How does a small protein grip an open β-sheet, where nonpolar side chains lie among hydroxyls and charges? It must cover the greasy surface while giving any polar group it buries a partner. That is the problem posed by the iron donor protein CyaY from Myxococcia. All structures and outcomes here are computed, not measured.

The target: MEEKVYRQLVDQAFARIDAAFEDADPDLAESALSQGTLTVTFNNRLRLIISPQTPVRQIWVAFRDRAWHLDHQADTGSWVDDRGQGVELYRLVEQLAHEQAGLQIRV

The starting minibinder: METVREKIENNPDLLQVLFMVLLAMGYLEFDPKKKYTADDILDTIVDMSEEQIEKAMNFIKENFGEFLGFDDEKLELLLEYKRENQ

Predicted structure:
Amino acid sequence: MEEKVYRQLVDQAFARIDAAFEDADPDLAESALSQGTLTVTFNNRLRLIISPQTPVRQIWVAFRDRAWHLDHQADTGSWVDDRGQGVELYRLVEQLAHEQAGLQIRV
Amino acid sequence: METVREKIENNPDLLQVLFMVLLAMGYLEFDPKKKYTADDILDTIVDMSEEQIEKAMNFIKENFGEFLGFDDEKLELLLEYKRENQ
């Protein structure tokens, strides 16, 4: 994948996630893009960290003691973990927002 | 002759992952209006216990090490930096 295409796909993914929290109750969760990293802070003070990893063309996600490396799936437009766990980026964000803050959002 | 700090700064991918992991674990405070630098990451390392640094770096090794070319030398650099600056 060309680096320019990768950056466009990451920008689209981050904008999509950020938009989902913009429409959500900010007292429950907020997202912020800072220095290329997208951070979601839940009302329990836990943070979901979403970061591009350009050398491997992935999105990396960290939450507490868990991490995922996500590959883009061109045919679905999804980002799926590379370890066969069946984890997809947008569903993971939705699941964590619900589990941590009781928030029901659609990404 | 590189300093310990310079050796760490020559690993920008490690610093990026440290930023991510230290935020996720809660050791680095998050302020969306702040411009973070290597100083913020390294000051956080100095304030952490060696056990906490080892746990964070083992997490990085287990979850990101294949992609970073991570080895025990990087852990030792952080511990050395902490010892020089406490």
């Amino acid at each position: 994948m060309e680096e320019k295409v990768y950056r466009q796909l990451v920008d689209q993914a981050f904008a999509r996630i950020d938009a989902a929290f913009e429409d959500a109750d900010p007292d429950l969760a907020e997202s912020a893009l800072s220095q290329g990293t997208l951070t979601v802070t839940f009302n329990n003070r836990l943070r979901l960290i979403i970061s591009p990893q350009t050398p491997v063309r992935q999105i990396w996600v960290a939450f507490r003691d868990r991490a995922w490396h996500l590959d883009h799936q061109a045919d679905t437009g999804s980002w799926v973990d590379d370890r066969g766990q069946g984890v997809e980026l947008y569903r993971l964000v939705e699941q964590l927002a619900h589990e941590q803050a009781g928030l029901q959002i659609r990404v | 002759m590189e300093t310990v700090r310079e050796k760490i700064e020559n690993n920008p991918d490690l610093l990026q992952v440290l930023f991510m992991v230290l935020l996720a674990m809660g050791y680095l405070e998050f302020d969306p209006k702040k411009k973070y630098t290597a100083d913020d990451i390294l000051d956080t390392i100095v304030d952490m216990s060696e056990e906490q640094i080892e746990k964070a770096m083992n997490f990085i090794k287990e979850n990101f090490g294949e992609f970073l070319g991570f080895d025990d030398e990087k852990l030792e650099l952080l511990l050395e930096y902490k010892r020089e600056n406490q």

Substitutions are always in the binder, and each mutant is compared with the parent, the best design so far.

## Mutant 1

What follows from V17F, F30Y, F59W and N63D? V17 touches target W60, F30 lies on target A32, T39 and R47, F59 on target D65 and R66, and N63 meets target A67 and H69.

Predicted binding is greatly reduced. No reliable pose emerges, so blame cannot be assigned.

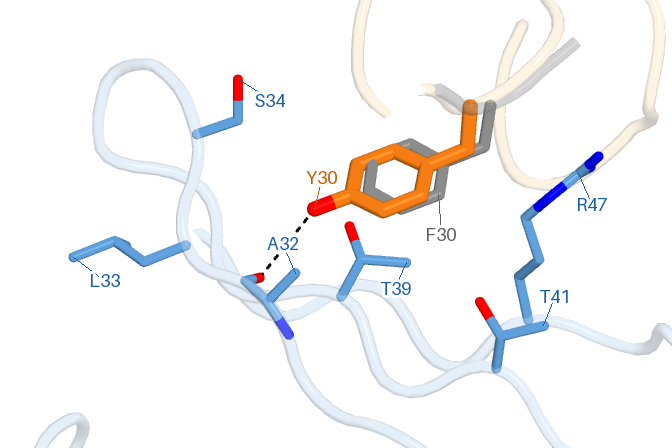
F30Y near target A32, T39 and R47, with the old side chain gray, the new one orange and target residues blue. Here and below, any dashes link polar atoms that lie close in one sampled model; a bond that most other predictions lack is treated as absent in the text.

## Mutant 2

Can V17A and F30Q replace the valine on target W60 and the ring on target A32, T39 and R47?

The modelled interface deteriorates sharply, and the binder's placement becomes uncertain. Both substitutions remove nonpolar surface, a plausible cause.

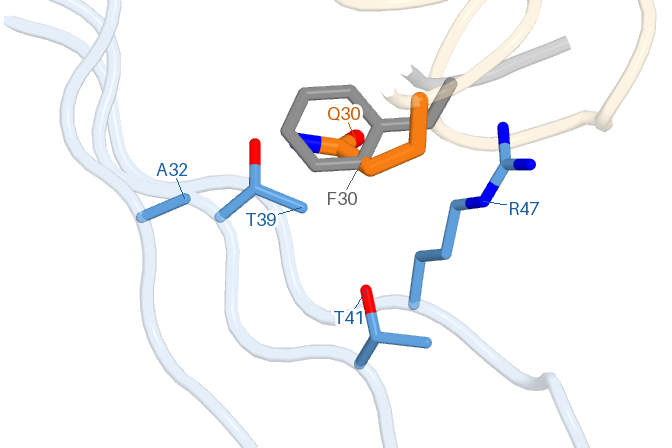
F30Q beside target A32, T39 and R47.

## Mutant 3

What do F30N and Y36Q do to the loop, where F30 covers target T39 and Y36 touches target Q35?

Predicted binding is much reduced. Q36 keeps its partner and N30 hydrogen-bonds to target S34 and T39, but binder A24 leaves target A62. The new bonds probably cannot repay the lost aromatic packing.

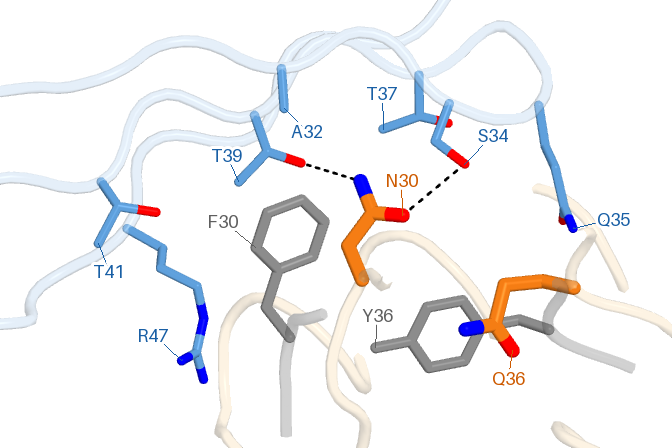
F30N and Y36Q with target S34, Q35 and T39.

## Mutant 4

How do F19L, L28Q, F59E and F64K fare? F19 grazes target T37, L28 makes a backbone hydrogen bond with target R47, F59 touches target D65 and R66, and F64 covers target W60, A67 and H69.

The modelled interface deteriorates severely, with no dependable pose. Burying charges in place of rings may be costly.

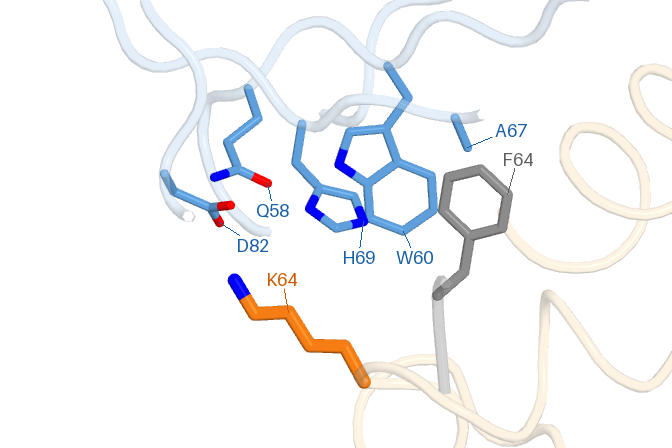
F64K, laid onto the parent's pose, near target W60, A67 and H69.

## Mutant 5

L23 rests on target I49 and bonds through backbone to target R47, while E62 skims target R83. What about L23F with E62T?

Predicted binding is strongly reduced. F23 keeps both contacts, T62 has no steady partner, and binder M20 loses target A62. These small shifts hardly explain the drop.

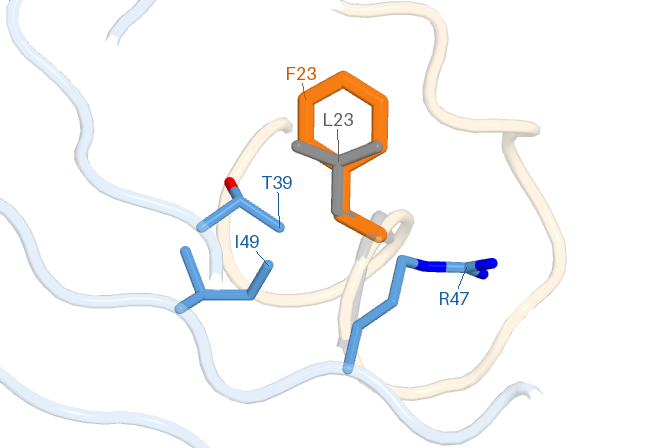
L23F beside target R47 and I49.

## Mutant 6

M20 spans target I49, S51, W60, V61 and A62, and P32 touches target A32. What happens with M20I and P32L?

The modelled interface deteriorates greatly and no pose is trustworthy. Branched isoleucine may lack methionine's flexible reach, or the loop may need proline's stiffness.

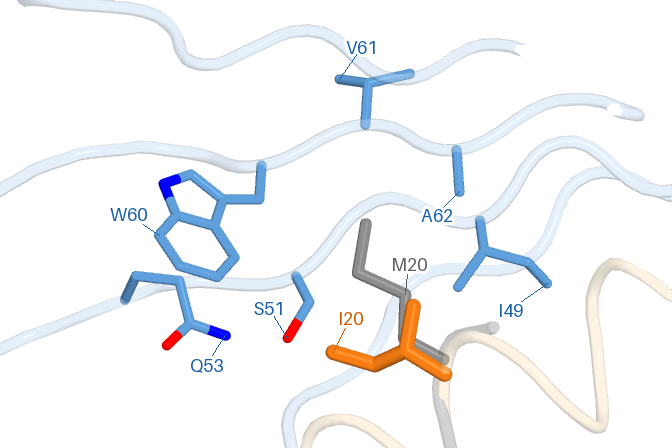
M20I among target I49, S51, W60 and A62.

## Mutant 7

Both K34 and K35 brush target Q35, and K34 also skims target S34. Do K34L and K35I matter?

Predicted binding is sharply reduced. The contacts remain just as faint and offer no explanation.

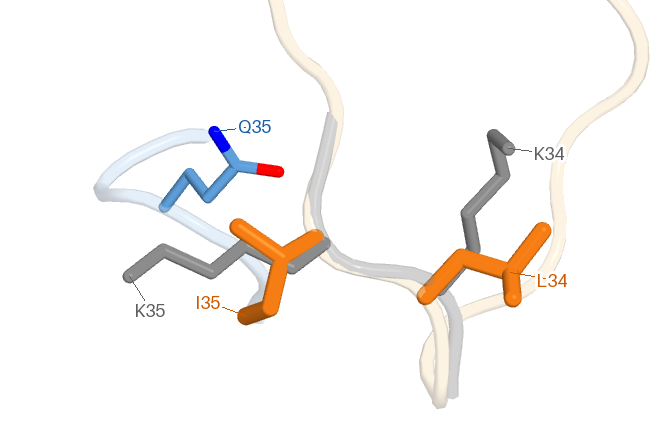
K34L and K35I near target Q35.

## Mutant 8

What if M20Y changes the methionine between target I49 and W60, and F30T the ring over target T39?

The modelled interface deteriorates badly, leaving no credible pose. Tyrosine may crowd the sheet, and threonine may cover too little.

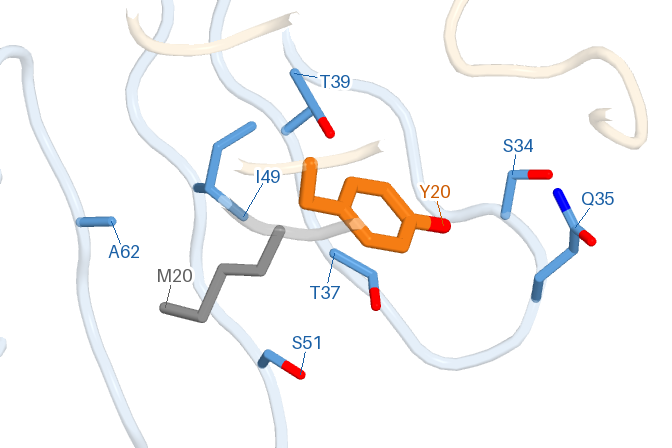
M20Y near target T37, I49, S51 and A62.

## Mutant 9

Q16 hydrogen-bonds to the backbone of target P52, and N63 meets target A67 and H69. How do Q16R and N63R compare?

Predicted binding is reduced. R63 keeps those contacts, but R16 only grazes target P52 and Q53. The missing bond, or positive charge near target R83, could be responsible.

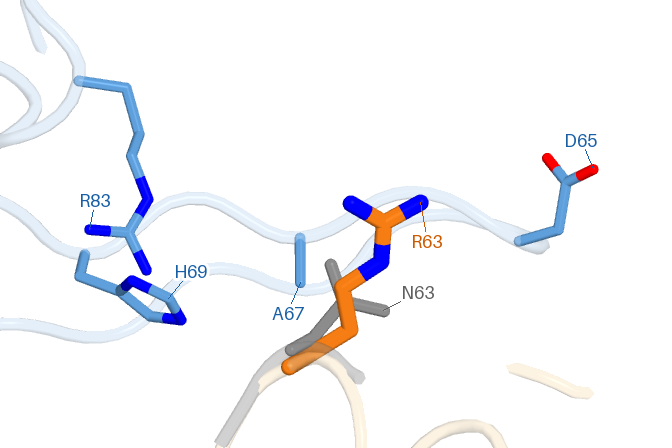
N63R with target A67, H69 and R83.

## Mutant 10

F19 lightly touches target T37, and L23 engages target R47 and I49. What comes of F19Y and L23I?

The modelled interface deteriorates markedly. Y19 settles on target T37 and I23 touches both old partners, but binder positions 23 and 28 lose their backbone bonds to target R47. Branching close to the backbone may disturb that arrangement.

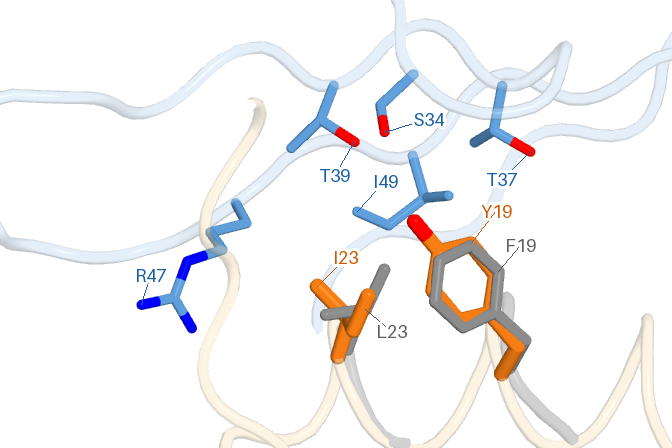
L23I and F19Y with target T37, R47 and I49.

## Mutant 11

E62 skims target R83, and F67 lies against target V56, W60 and H69. What is the effect of E62I and F67Y?

Predicted binding is improved, and this mutant becomes the parent. I62 remains peripheral. Y67 leaves target V56, keeps its other packing and hydrogen-bonds to target H69 and D82. A hydroxyl likely suits this polar rim, although the substitutions are not separated.

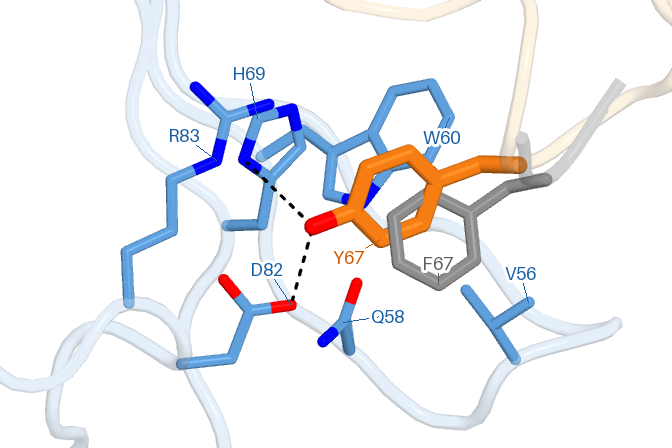
F67Y with target W60, H69 and D82.

## Mutant 12

V17 now only grazes target Q53 and W60, while F30 covers target A32, S34, T39 and R47. What do V17A and F30Y bring?

The modelled interface deteriorates steeply. A17 loses steady contact, Y30 leaves target S34, and binder Y67 loses its bond to target H69. Valine may help seat the helix, but either substitution could be responsible.

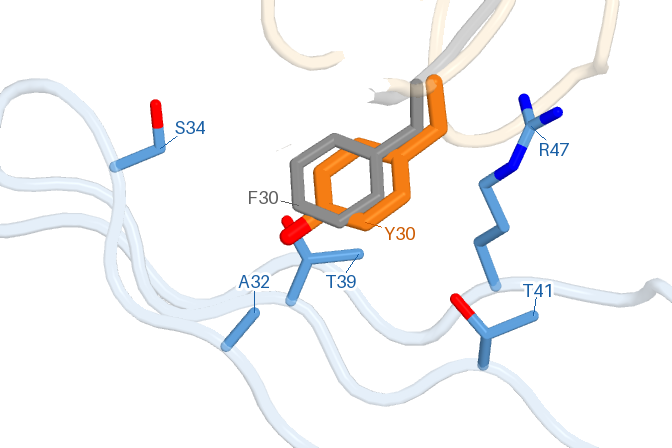
F30Y beside target A32, S34, T39 and R47.

## Mutant 13

M57 has no steady partner, and N63 meets target A67 and H69. How does M57K with N63D fare?

The modelled interface improves, and both substitutions are carried forward. K57 makes no steady contact either, while D63 keeps the old contacts and adds a salt bridge to target R83. Binder A24 gains target F63 as binder M20 loses target A62. Charge pairing is the likeliest benefit.

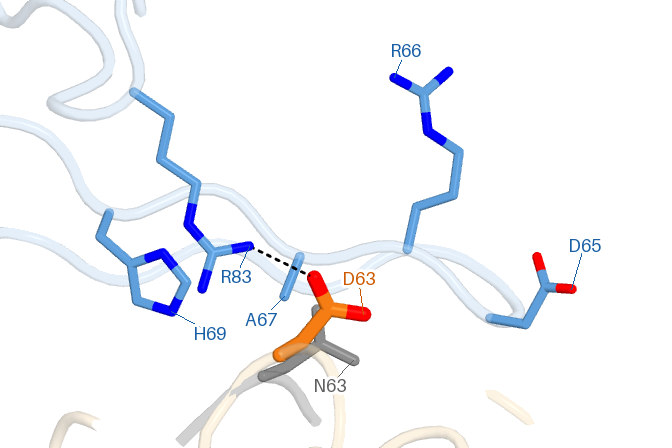
N63D with target A67, H69 and R83.

## Mutant 14

What about F19D, L23F, A24G and E66I? F19 touches target T37, L23 target R47 and I49, and A24 target A62 and F63, while E66 skims target R83.

Predicted binding is heavily reduced, with no convincing pose. Glycine may loosen the helix, among several possible causes.

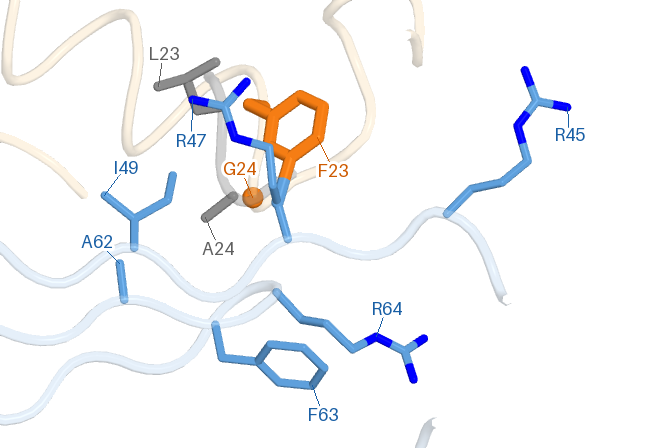
L23F and A24G near target R47, I49, A62 and F63.

## Mutant 15

What follows Y36F, F59Y, D63N and L68P? Y36 touches target Q35, F59 lies along target D65 to A67, D63 pairs with target R83, and L68 rests on target W60.

The modelled interface deteriorates greatly. Y59 bonds to the backbone of target R64 and R66, but F36 loses packing, N63 lacks the salt bridge, and P68 leaves target W60. Proline probably also distorts the helix.

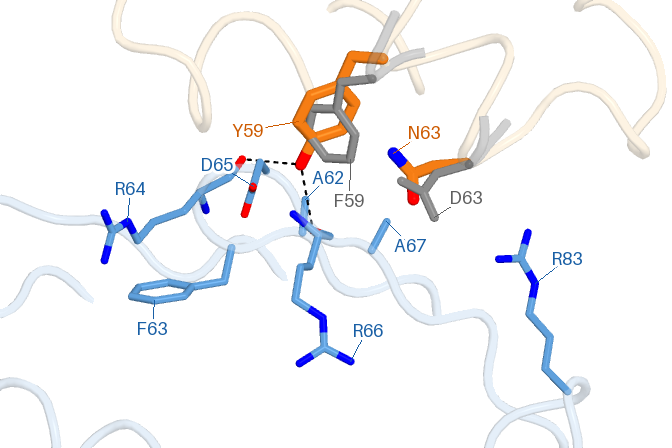
F59Y and D63N with target R64, R66, A67 and R83.

## Mutant 16

M20 reaches from target I49 to W60, and F30 from target A32 to R47. Does this parent accept M20Y and F30Q?

Predicted binding is drastically reduced, and the pose is unresolved. As in mutant 8, crowding at 20 or lost coverage at 30 could explain it.

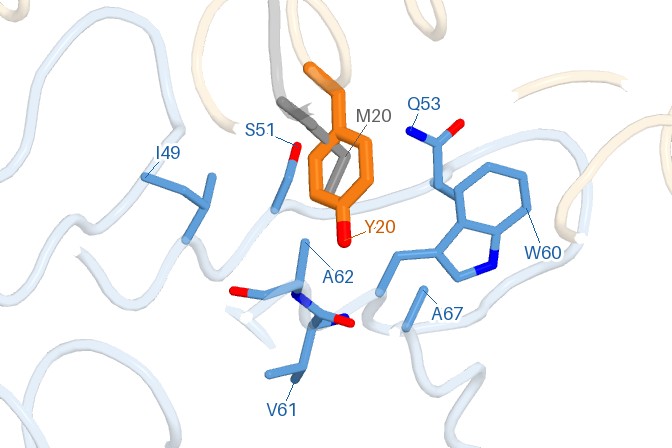
M20Y among target I49, S51, W60 and A62.

## Mutant 17

How do G26E, E29Q, F30T and D63W behave? G26 and E29 graze target R47, F30 rests on it, and D63 pairs with target R83.

The modelled interface deteriorates severely. E26 pairs with target R45 and W63 reaches target R64, but the bridge to target R83 disappears and T30 holds only target T39. Binder M20 leaves target W60 and V61, suggesting that gains at the edge displace the core.

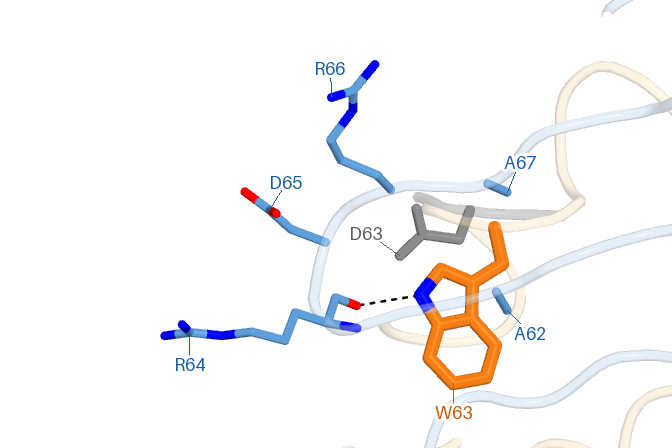
D63W near target A62, R64 and A67, with the parent laid onto the new pose.

## Mutant 18

D63 pairs with target R83, and Y67 hydrogen-bonds to target H69 and D82. What happens on restoring the starting residues with D63N and Y67F?

Predicted binding is greatly reduced. Both residues keep their packing, but the salt bridge and hydroxyl bonds vanish. This supports the joint value of those polar links without ranking them.

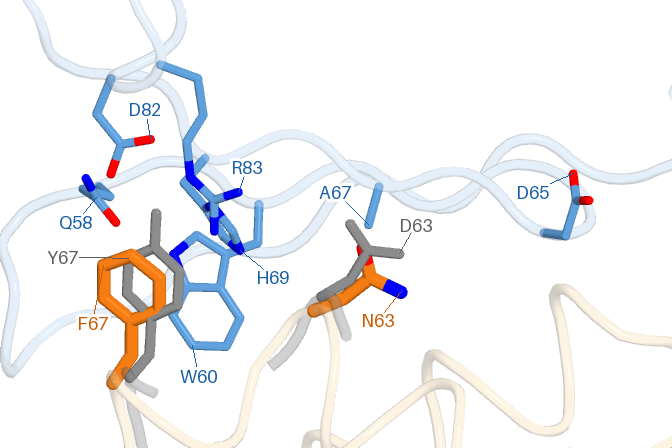
Y67F and D63N with target H69, D82 and R83.

## Mutant 19

What results from Q16K, L23W, F30Y and K74T? Q16 bonds to target P52, L23 engages target R47 and I49, F30 covers target A32, S34, T39 and R47, and K74 has no steady partner.

Predicted binding is improved, so all four stay. K16 adds a hydrogen bond to target Q53, W23 keeps leucine's contacts, Y30 rests on target T39 and R47, and T74 remains unengaged. Binder E29 pairs with target R47 and binder Y67 bonds to target R83, while binder Y36 releases target Q35. The added polar links may explain the gain, but no single substitution can claim it.

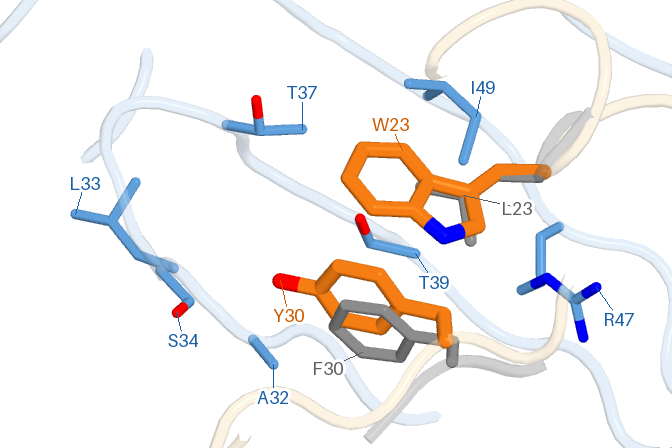
F30Y and L23W with target T39, R47 and I49.

## What CyaY asks of a binder

Mutant 19 is the best design overall, with a confidently modelled interface and predicted binding greatly improved over the start.

Its sequence: METVREKIENNPDLLKVLFMVLWAMGYLEYDPKKKYTADDILDTIVDMSEEQIEKAKNFIKIDFGEYLGFDDETLELLLEYKRENQ

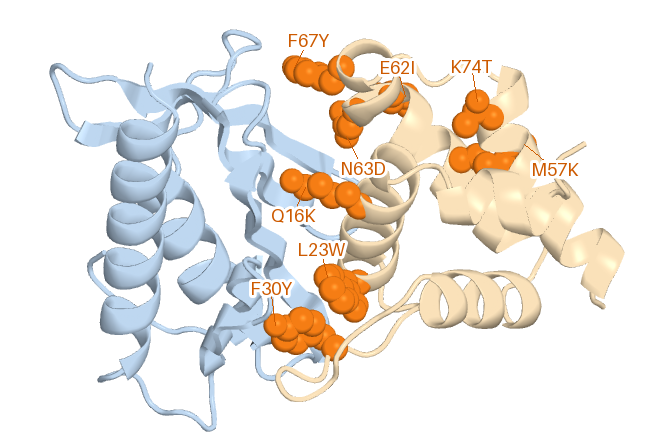
The final complex, with the target pale blue, the binder pale orange and side chains that differ from the start as orange spheres.

The predictions favor a nonpolar core: flexible M20 across target I49 and W60, small A24 against target A62, and F64 and L68 on target W60. Near target R47, they favor an aromatic ring at binder position 30, acidic E29 and backbone bonds from binder positions 23 and 28.

At the rim, they favor matched polar groups: D63 for target R83, Y67 for target H69 and D82, and K16 for target P52 and Q53.

They disfavor mutants that remove the ring at binder position 30, replace M20, shrink V17, swap the loop lysines for nonpolar residues, or give up the acid at 63. Because substitutions always came in groups, each preference remains an inference.